Designing a nanobody against a polyhydroxyalkanoic acid system family protein

How does a binder grip a surface where oily and charged side chains lie side by side? Leucine and methionine favor being covered, whereas acids and bases give up their water readily only for a suitable partner. That is the problem posed by a largely helical site on our target, a polyhydroxyalkanoic acid system family protein from Gammaproteobacteria. The binder is a nanobody of 114 residues. All structures and binding outcomes here come from computation, and none has been measured.

The target, possibly one domain of the protein: MADIQLSKSHQMTQQEARSKVDELTQQLETDLGLSTKWLDDNRLSFERSGAKGLITLQEQQVTVEVKLGFLLKAMKGTIEKELEKSLTQAFS

The starting nanobody: DVQLQESGGGLVQAGGSLRLSCAASGSLLSLYLVGWWRQAPGKEREFVARIARGRDTALADSVKGRFTISIDSAENTLALQMNRLKPEDTAVYYCFALGRGDYWGQGTQVTVSS

Folding the sequences together gives this model.
Amino acid sequence: MADIQLSKSHQMTQQEARSKVDELTQQLETDLGLSTKWLDDNRLSFERSGAKGLITLQEQQVTVEVKLGFLLKAMKGTIEKELEKSLTQAFS
Amino acid sequence: DVQLQESGGGLVQAGGSLRLSCAASGSLLSLYLVGWWRQAPGKEREFVARIARGRDTALADSVKGRFTISIDSAENTLALQMNRLKPEDTAVYYCFALGRGDYWGQGTQVTVSS
């Protein structure tokens, strides 16, 4: 059960969308220390202390789900807002 | 890898003010988020205030209008100005930072007498 769930529409090919996910997650790895792993062609898992999540690519939509640990749940609104900004910049 | 050290706590009468400071071993401006949490006796830690990158601030509803959060970049310190203090503000106040990891200070006691 996710604490944060975000979706954005896109008009990219699957290859283009996957490249944007890599760019987004590389920035987050630098800033927040996330570890990332592609589970298959369309799903990327990510995690760090206190958070884990899944990015799912679909033909015209990208979905991000995040489960937060105890401390980060109290900052869910802040984290969700920052994540939505990043997702919009990557898939705008 | 980031060390946080709080100071400025103490005993104050209700209605009074205190200013807490948090010194960091690394640049506060390079962190994703810095802020303050507090823990009253017998309760869980609760969010007080934070600054995110881009100087976006937020405060808990219970302290809006009374507390102000700021960064002094010259001193590399995070501050919490607490005005119109109430007995329910009594707690240990912790400096918190979110970057490549979660970083916490040791806490500073604030006691507000009625």

Numbering runs sequentially along each chain and follows no antibody scheme. Mutations are always in the binder, whose binding loops are CDR1, CDR2 and CDR3. Each mutant is built from the best design so far and compared with it.

Q: Binder D56, in CDR2, lies near the similarly charged target E82, and G99, in CDR3, makes a backbone hydrogen bond to target R48. Is the mutant with D to F at position 56 and G to S at position 99 predicted to be a stronger binder?

A: No, it is predicted to be weaker, so the starting design stays. Its placement on the target is too uncertain to read contacts from. Any relief from removing the acid is apparently outweighed, but either mutation could be responsible.

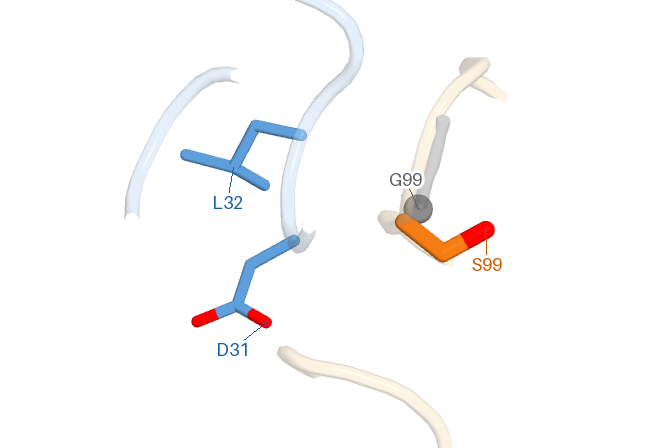
G to S at position 99 near target D31 and L32, with the old side chain gray, the new one orange and target residues blue. These views use one predicted model apiece and draw its polar contacts as dashes; the discussion ignores those that don't recur across predictions.

Q: Binder Y32 rests against target L32 and E82, A58 has no steady contact, and target R48 pairs with both the G99 backbone and the D102 side chain. How does predicted affinity compare after Y to F at position 32, A to D at position 58, G to N at position 99 and D to I at position 102?

A: The mutant is predicted to outperform the starting design, and all four mutations carry forward. F32 keeps target L32 but leaves E82, D58 forms a salt bridge with target K81, and N99 preserves the backbone bond. I102 trades a salt bridge for packing against target L71 and L72. Elsewhere, binder R100 gains a backbone bond to target R48, while binder W37 and W104 stop packing against target L71. The new charge pair and nonpolar contact are plausible contributors, though neither is isolated.

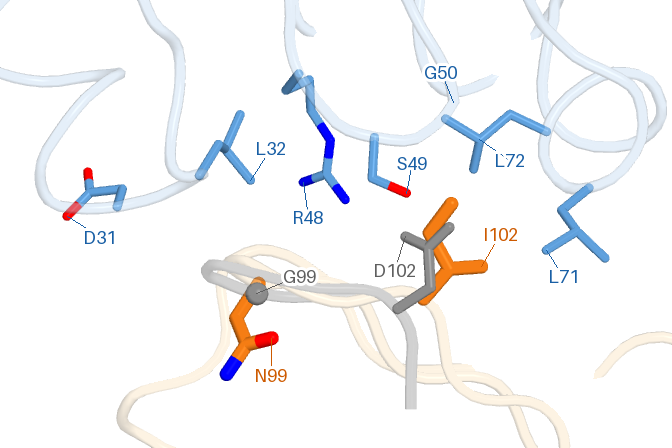
D to I at position 102 and G to N at position 99, with target residues including R48, L71 and L72.

Q: Binder A52, in CDR2, only grazes target E82. Does A to I at position 52 raise, lower or preserve predicted binding?

A: It raises predicted binding and is kept. I52 now rests against target E82. Glutamate has a hydrocarbon stem beneath its charge, which the larger side chain probably covers better.

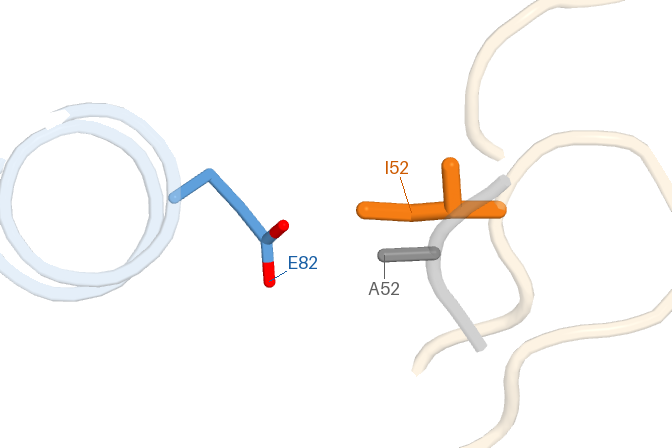
A to I at position 52, beside target E82.

Q: Binder R55, also in CDR2, has no consistent partner on the target. How would R to T at position 55 change engagement?

A: It strengthens modelled engagement and carries forward. T55 has no steady contact either, but neighboring D56 gains a salt bridge to target K85, along with an unfavorable approach to target E82. The benefit may be indirect, arising from how the loop sits.

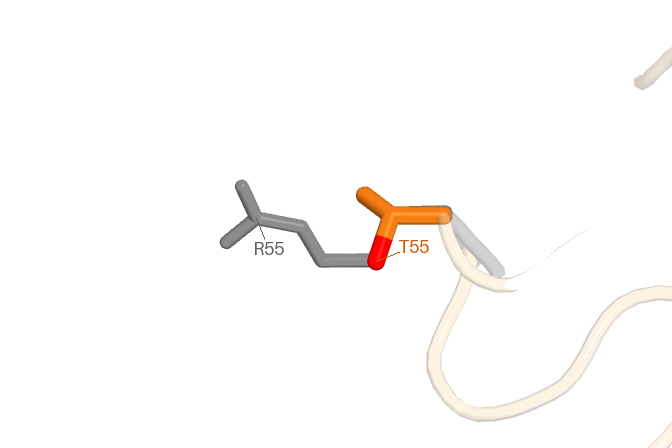
R to T at position 55, with no target residue near enough to draw.

Q: Binder F32 touches target D31 and L32, R53 pairs with target D31, and D56 pairs with target K85 near E82. R100 lies against target G33 and makes backbone-mediated bonds with E29, T30 and R48. Do F to P at position 32, R to I at position 53, D to E at position 56 and R to M at position 100 make a stronger predicted binder?

A: No, the mutant is predicted to be far weaker and is dropped. No reliable arrangement of the complex emerges. Removing two interacting arginines may be costly, and proline may distort CDR1, but these effects cannot be separated.

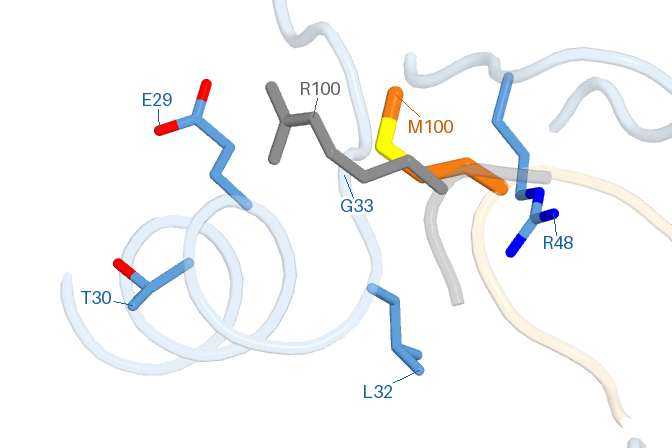
R to M at position 100, with target E29, T30, L32, G33 and R48.

Q: Binder L31, in CDR1, makes no lasting contact, while R53 forms a salt bridge with target D31. How does the mutant with L to M at position 31 and R to K at position 53 compare with the best design so far?

A: It comes out ahead in computed affinity, and both mutations stay. K53 keeps the salt bridge, so either basic residue can supply it, and M31 still has no steady partner. The contacts do not explain the gain.

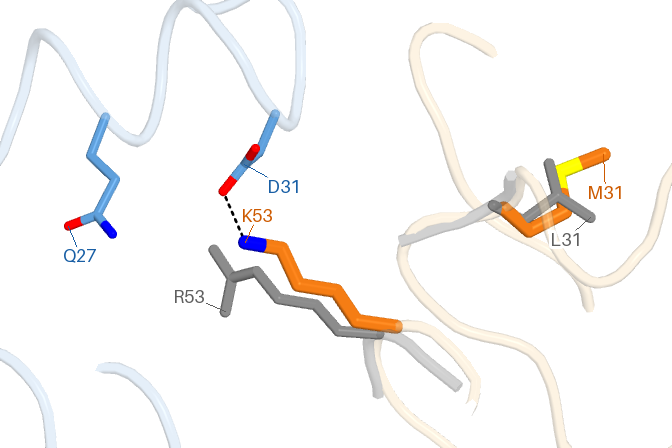
R to K at position 53 and L to M at position 31, with target Q27 and D31.

Q: Binder L98, in CDR3, sits against target L32. Does L to Y at position 98 raise, lower or preserve predicted binding?

A: It lowers predicted binding sharply, so leucine stays. The mutant cannot be placed with confidence. Since this is a lone mutation, a reasonable inference is that the space beside target L32 suits leucine better than a longer ring with a polar tip.

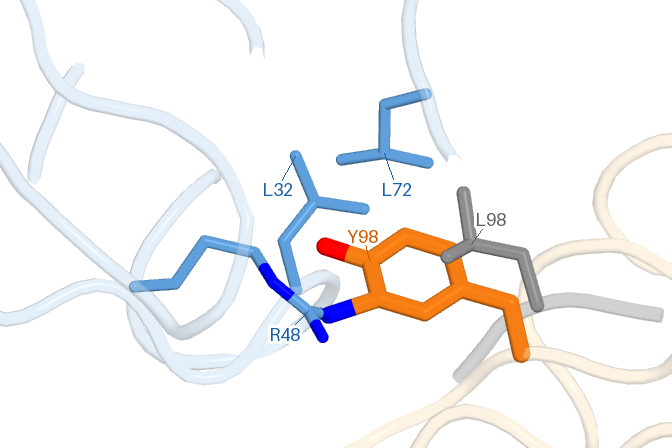
L to Y at position 98, with target L32, R48 and L72.

Q: Binder L33 touches target M75, K53 and D58 pair with target D31 and K81 respectively, and G101 brushes target R48. How would L to R at position 33, K to Q at position 53, D to L at position 58 and G to E at position 101 change engagement?

A: They greatly weaken predicted engagement, and none is kept. The new contacts are uncertain. Chemically, the mutant removes the charges behind two salt bridges and puts a charge where leucine met methionine, any of which could hurt.

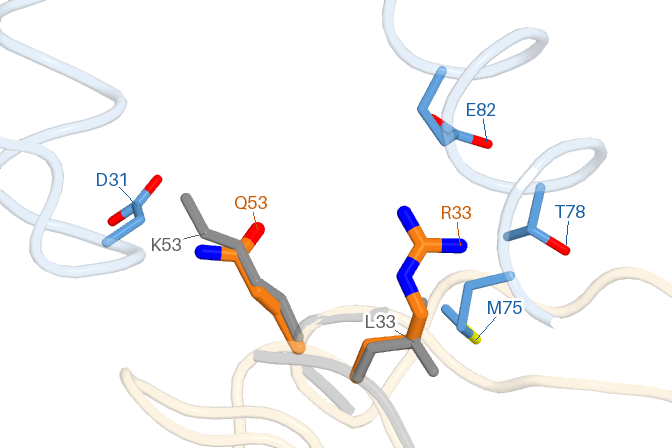
L to R at position 33 and K to Q at position 53, overlaid on the earlier design's pose, with target D31, M75, T78 and E82.

Q: Binder D58 pairs with target K81, and F96 covers target L72 and M75. N99 and R100 make backbone bonds to target R48, with R100 also reaching target E29 and G33. Is a stronger binder expected from D to L at position 58, F to M at position 96, N to Q at position 99 and R to T at position 100?

A: No, a much weaker one is expected, and the mutant is set aside. It has no dependable bound structure. Losing a charge pair, an aromatic ring and arginine's reach could each contribute.

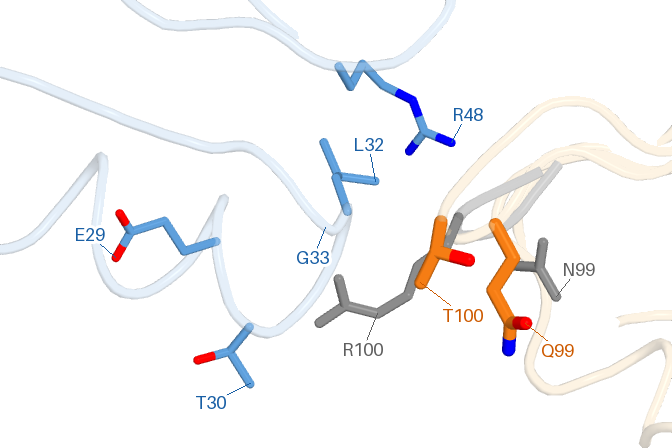
R to T at position 100 and N to Q at position 99, with target E29, T30, L32, G33 and R48.

Q: Binder R100 hydrogen bonds to the backbone of target E29, lies against G33 and makes a backbone bond to R48. How does R to S at position 100 alone compare with the best design so far?

A: It falls short in predicted affinity, so arginine stays. S100 retains only the backbone bond to target R48. Serine is probably too short to reach the other partners, which suggests that the arginine side chain itself contributes.

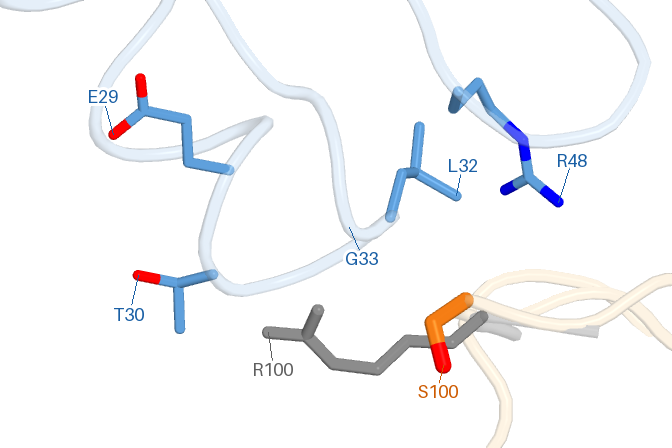
R to S at position 100, with target E29, T30, L32, G33 and R48.

Q: Binder F96 contacts target L72 and M75, while G101 only skims target R48. Do F to L at position 96 and G to N at position 101 raise, lower or preserve predicted binding?

A: They lower predicted binding and are discarded. L96 keeps target M75 but loses L72, and N101 remains marginal at target R48. The smaller side chain at position 96 may cover the oily patch less well, although replacing glycine could also matter.

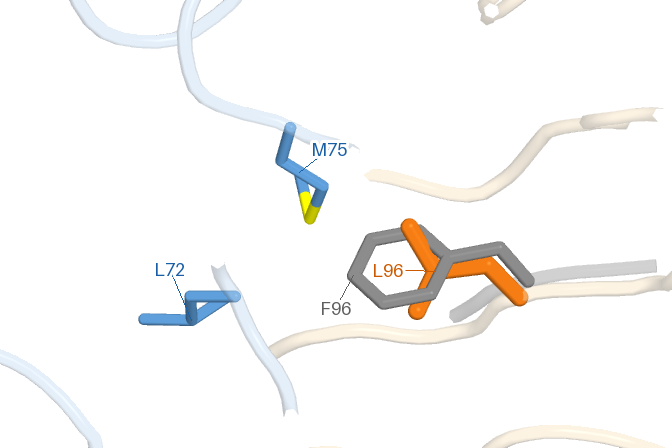
F to L at position 96, with target L72 and M75.

Q: Binder I52 leans on target E82. How would I to A at position 52, restoring the starting residue, change engagement?

A: It weakens modelled engagement greatly, so isoleucine stays. A52 hardly reaches target E82, and binder F32 and K53 both lose their contacts with target D31. This agrees with the earlier gain from isoleucine and suggests that it also helps position nearby residues.

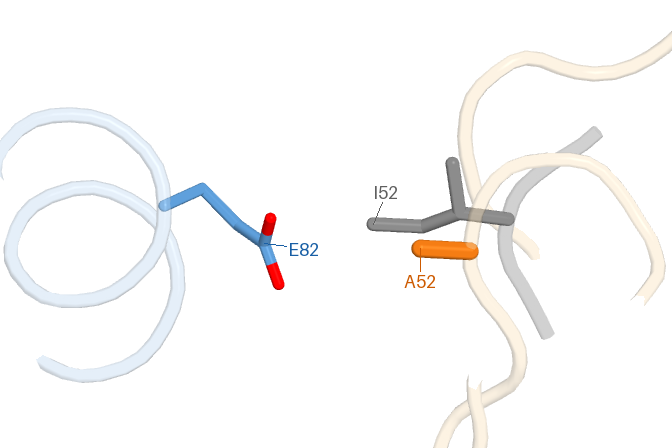
I to A at position 52, beside target E82.

Q: Binder G101, in CDR3, makes only glancing contact with target R48. Is the mutant with G to V at position 101 predicted to be a stronger binder?

A: No, it is predicted to be far weaker, and glycine stays. There is no trustworthy placement to inspect. The loop may need a backbone shape that glycine allows, or lack room for a branched side chain. Even a residue with little contact can matter.

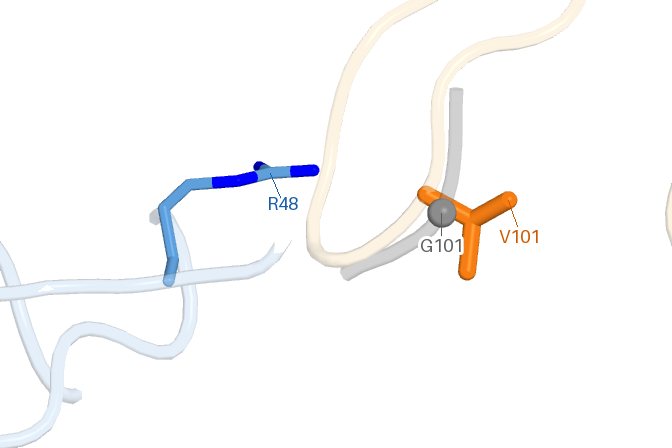
G to V at position 101, beside target R48.

Q: Binder F32 lies against target D31 and L32, and K53 forms a salt bridge with that same aspartate. How does predicted affinity compare after F to T at position 32 and K to N at position 53?

A: Predicted affinity falls far short of the best design so far, and neither mutation is kept. The complex is too uncertain to interpret. Losing both the ring and the positive charge plausibly loosens this part of the interface, in unknown shares.

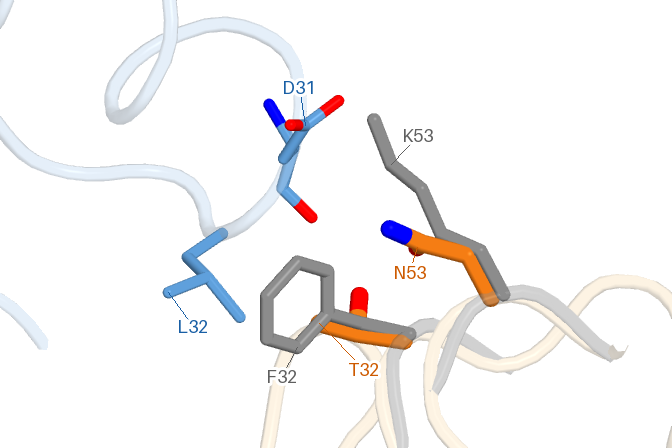
F to T at position 32 and K to N at position 53, overlaid on the earlier design's pose, with target D31 and L32.

Q: Binder F96 and I102 together cover target L71, L72 and M75, R100 meets target E29, G33 and R48, and G101 grazes target R48. Do F to W at position 96, R to F at position 100, G to S at position 101 and I to T at position 102 raise, lower or preserve predicted binding?

A: They lower predicted binding steeply and are dropped. No convincing bound arrangement appears. Replacing R100 or G101 alone has already been unfavorable, so both are suspects, though the bulkier tryptophan and more polar threonine may also fit poorly.

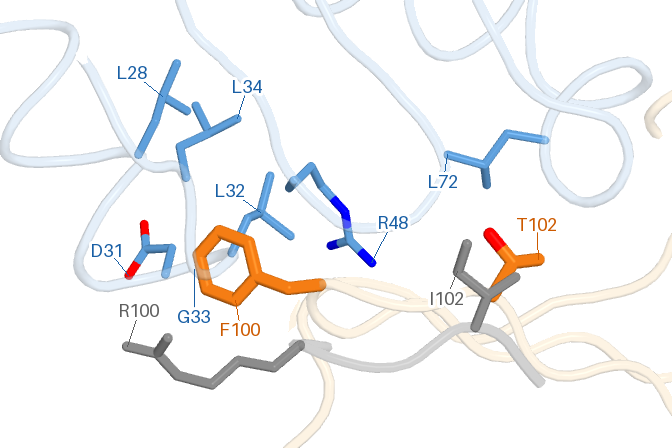
R to F at position 100 and I to T at position 102, overlaid on the earlier design's pose, with target residues including L32, G33, R48 and L72.

Q: Binder F32 touches target D31 and L32, N99 bonds to target R48, R100 meets target E29, G33 and R48, and I102 covers target L71 and L72. How would F to Y at position 32, N to G at position 99, R to K at position 100 and I to D at position 102 change engagement?

A: They greatly weaken computed engagement, so the best design so far stands. Y32 and G99 preserve their predecessors' contacts. K100 touches target L32 and G33 but loses arginine's hydrogen bonds. D102 regains the salt bridge to target R48 and keeps L72, but loses L71. Binder R50 also settles against target T78 and lies near the like charge of target K81 instead of K85. The contacts point toward positions 100 and 102, without isolating either.

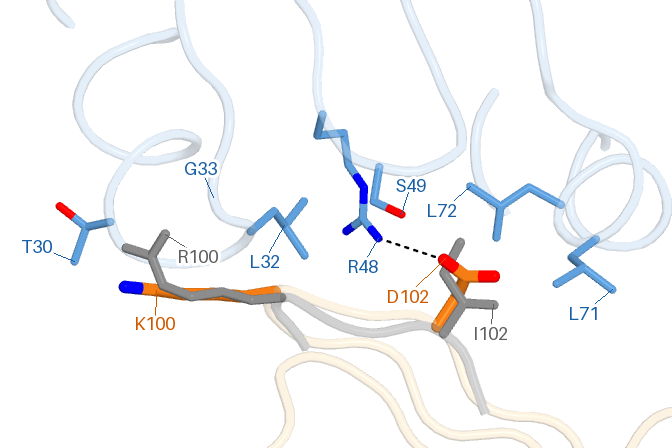
R to K at position 100 and I to D at position 102, with target residues including L32, G33, R48, L71 and L72.

The best design overall is the sixth mutant, which carries M31, F32, I52, K53, T55, D58, N99 and I102. It is predicted to bind far better than the start, with a confidently modelled interface.

Its sequence: DVQLQESGGGLVQAGGSLRLSCAASGSLLSMFLVGWWRQAPGKEREFVARIIKGTDTDLADSVKGRFTISIDSAENTLALQMNRLKPEDTAVYYCFALNRGIYWGQGTQVTVSS

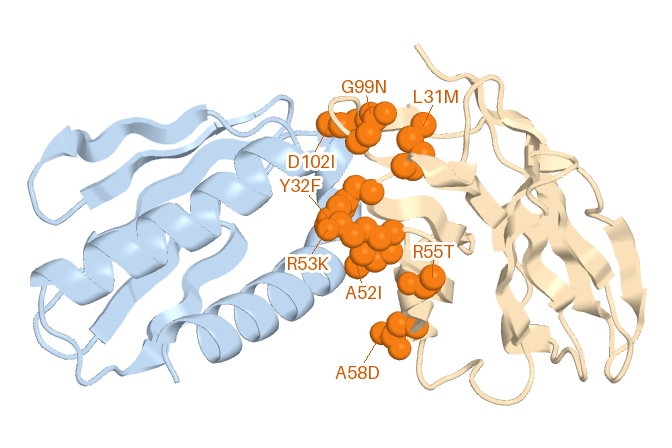
The whole complex, with the target pale blue, the binder pale orange and side chains that differ from the start as orange spheres.

What does this target want from a binder? The predictions favor nonpolar cover for target L71, L72, A74 and M75, supplied by binder L33, F96 and I102 with framework W37 and W104. They also favor binder F32 and L98 against target L32, and I52 against target E82. Around this packing, the preferred design matches charges: binder K53 with target D31, R50 with target E82, D56 with target K85 and D58 with target K81. In CDR3, positions 99 and 100 make backbone bonds to target R48, while R100 also reaches the backbone of target E29.

Among interface positions, single mutations give the clearest predicted support for isoleucine at 52, leucine at 98, arginine at 100 and glycine at 101. Away from direct contact, threonine is favored over arginine at 55. The predictions argue against small side chains at 52 or 100, tyrosine at 98 and valine at 101. Less directly, because those mutations come in groups, they also argue against removing the charges at 53 and 58 or making the nonpolar contacts polar.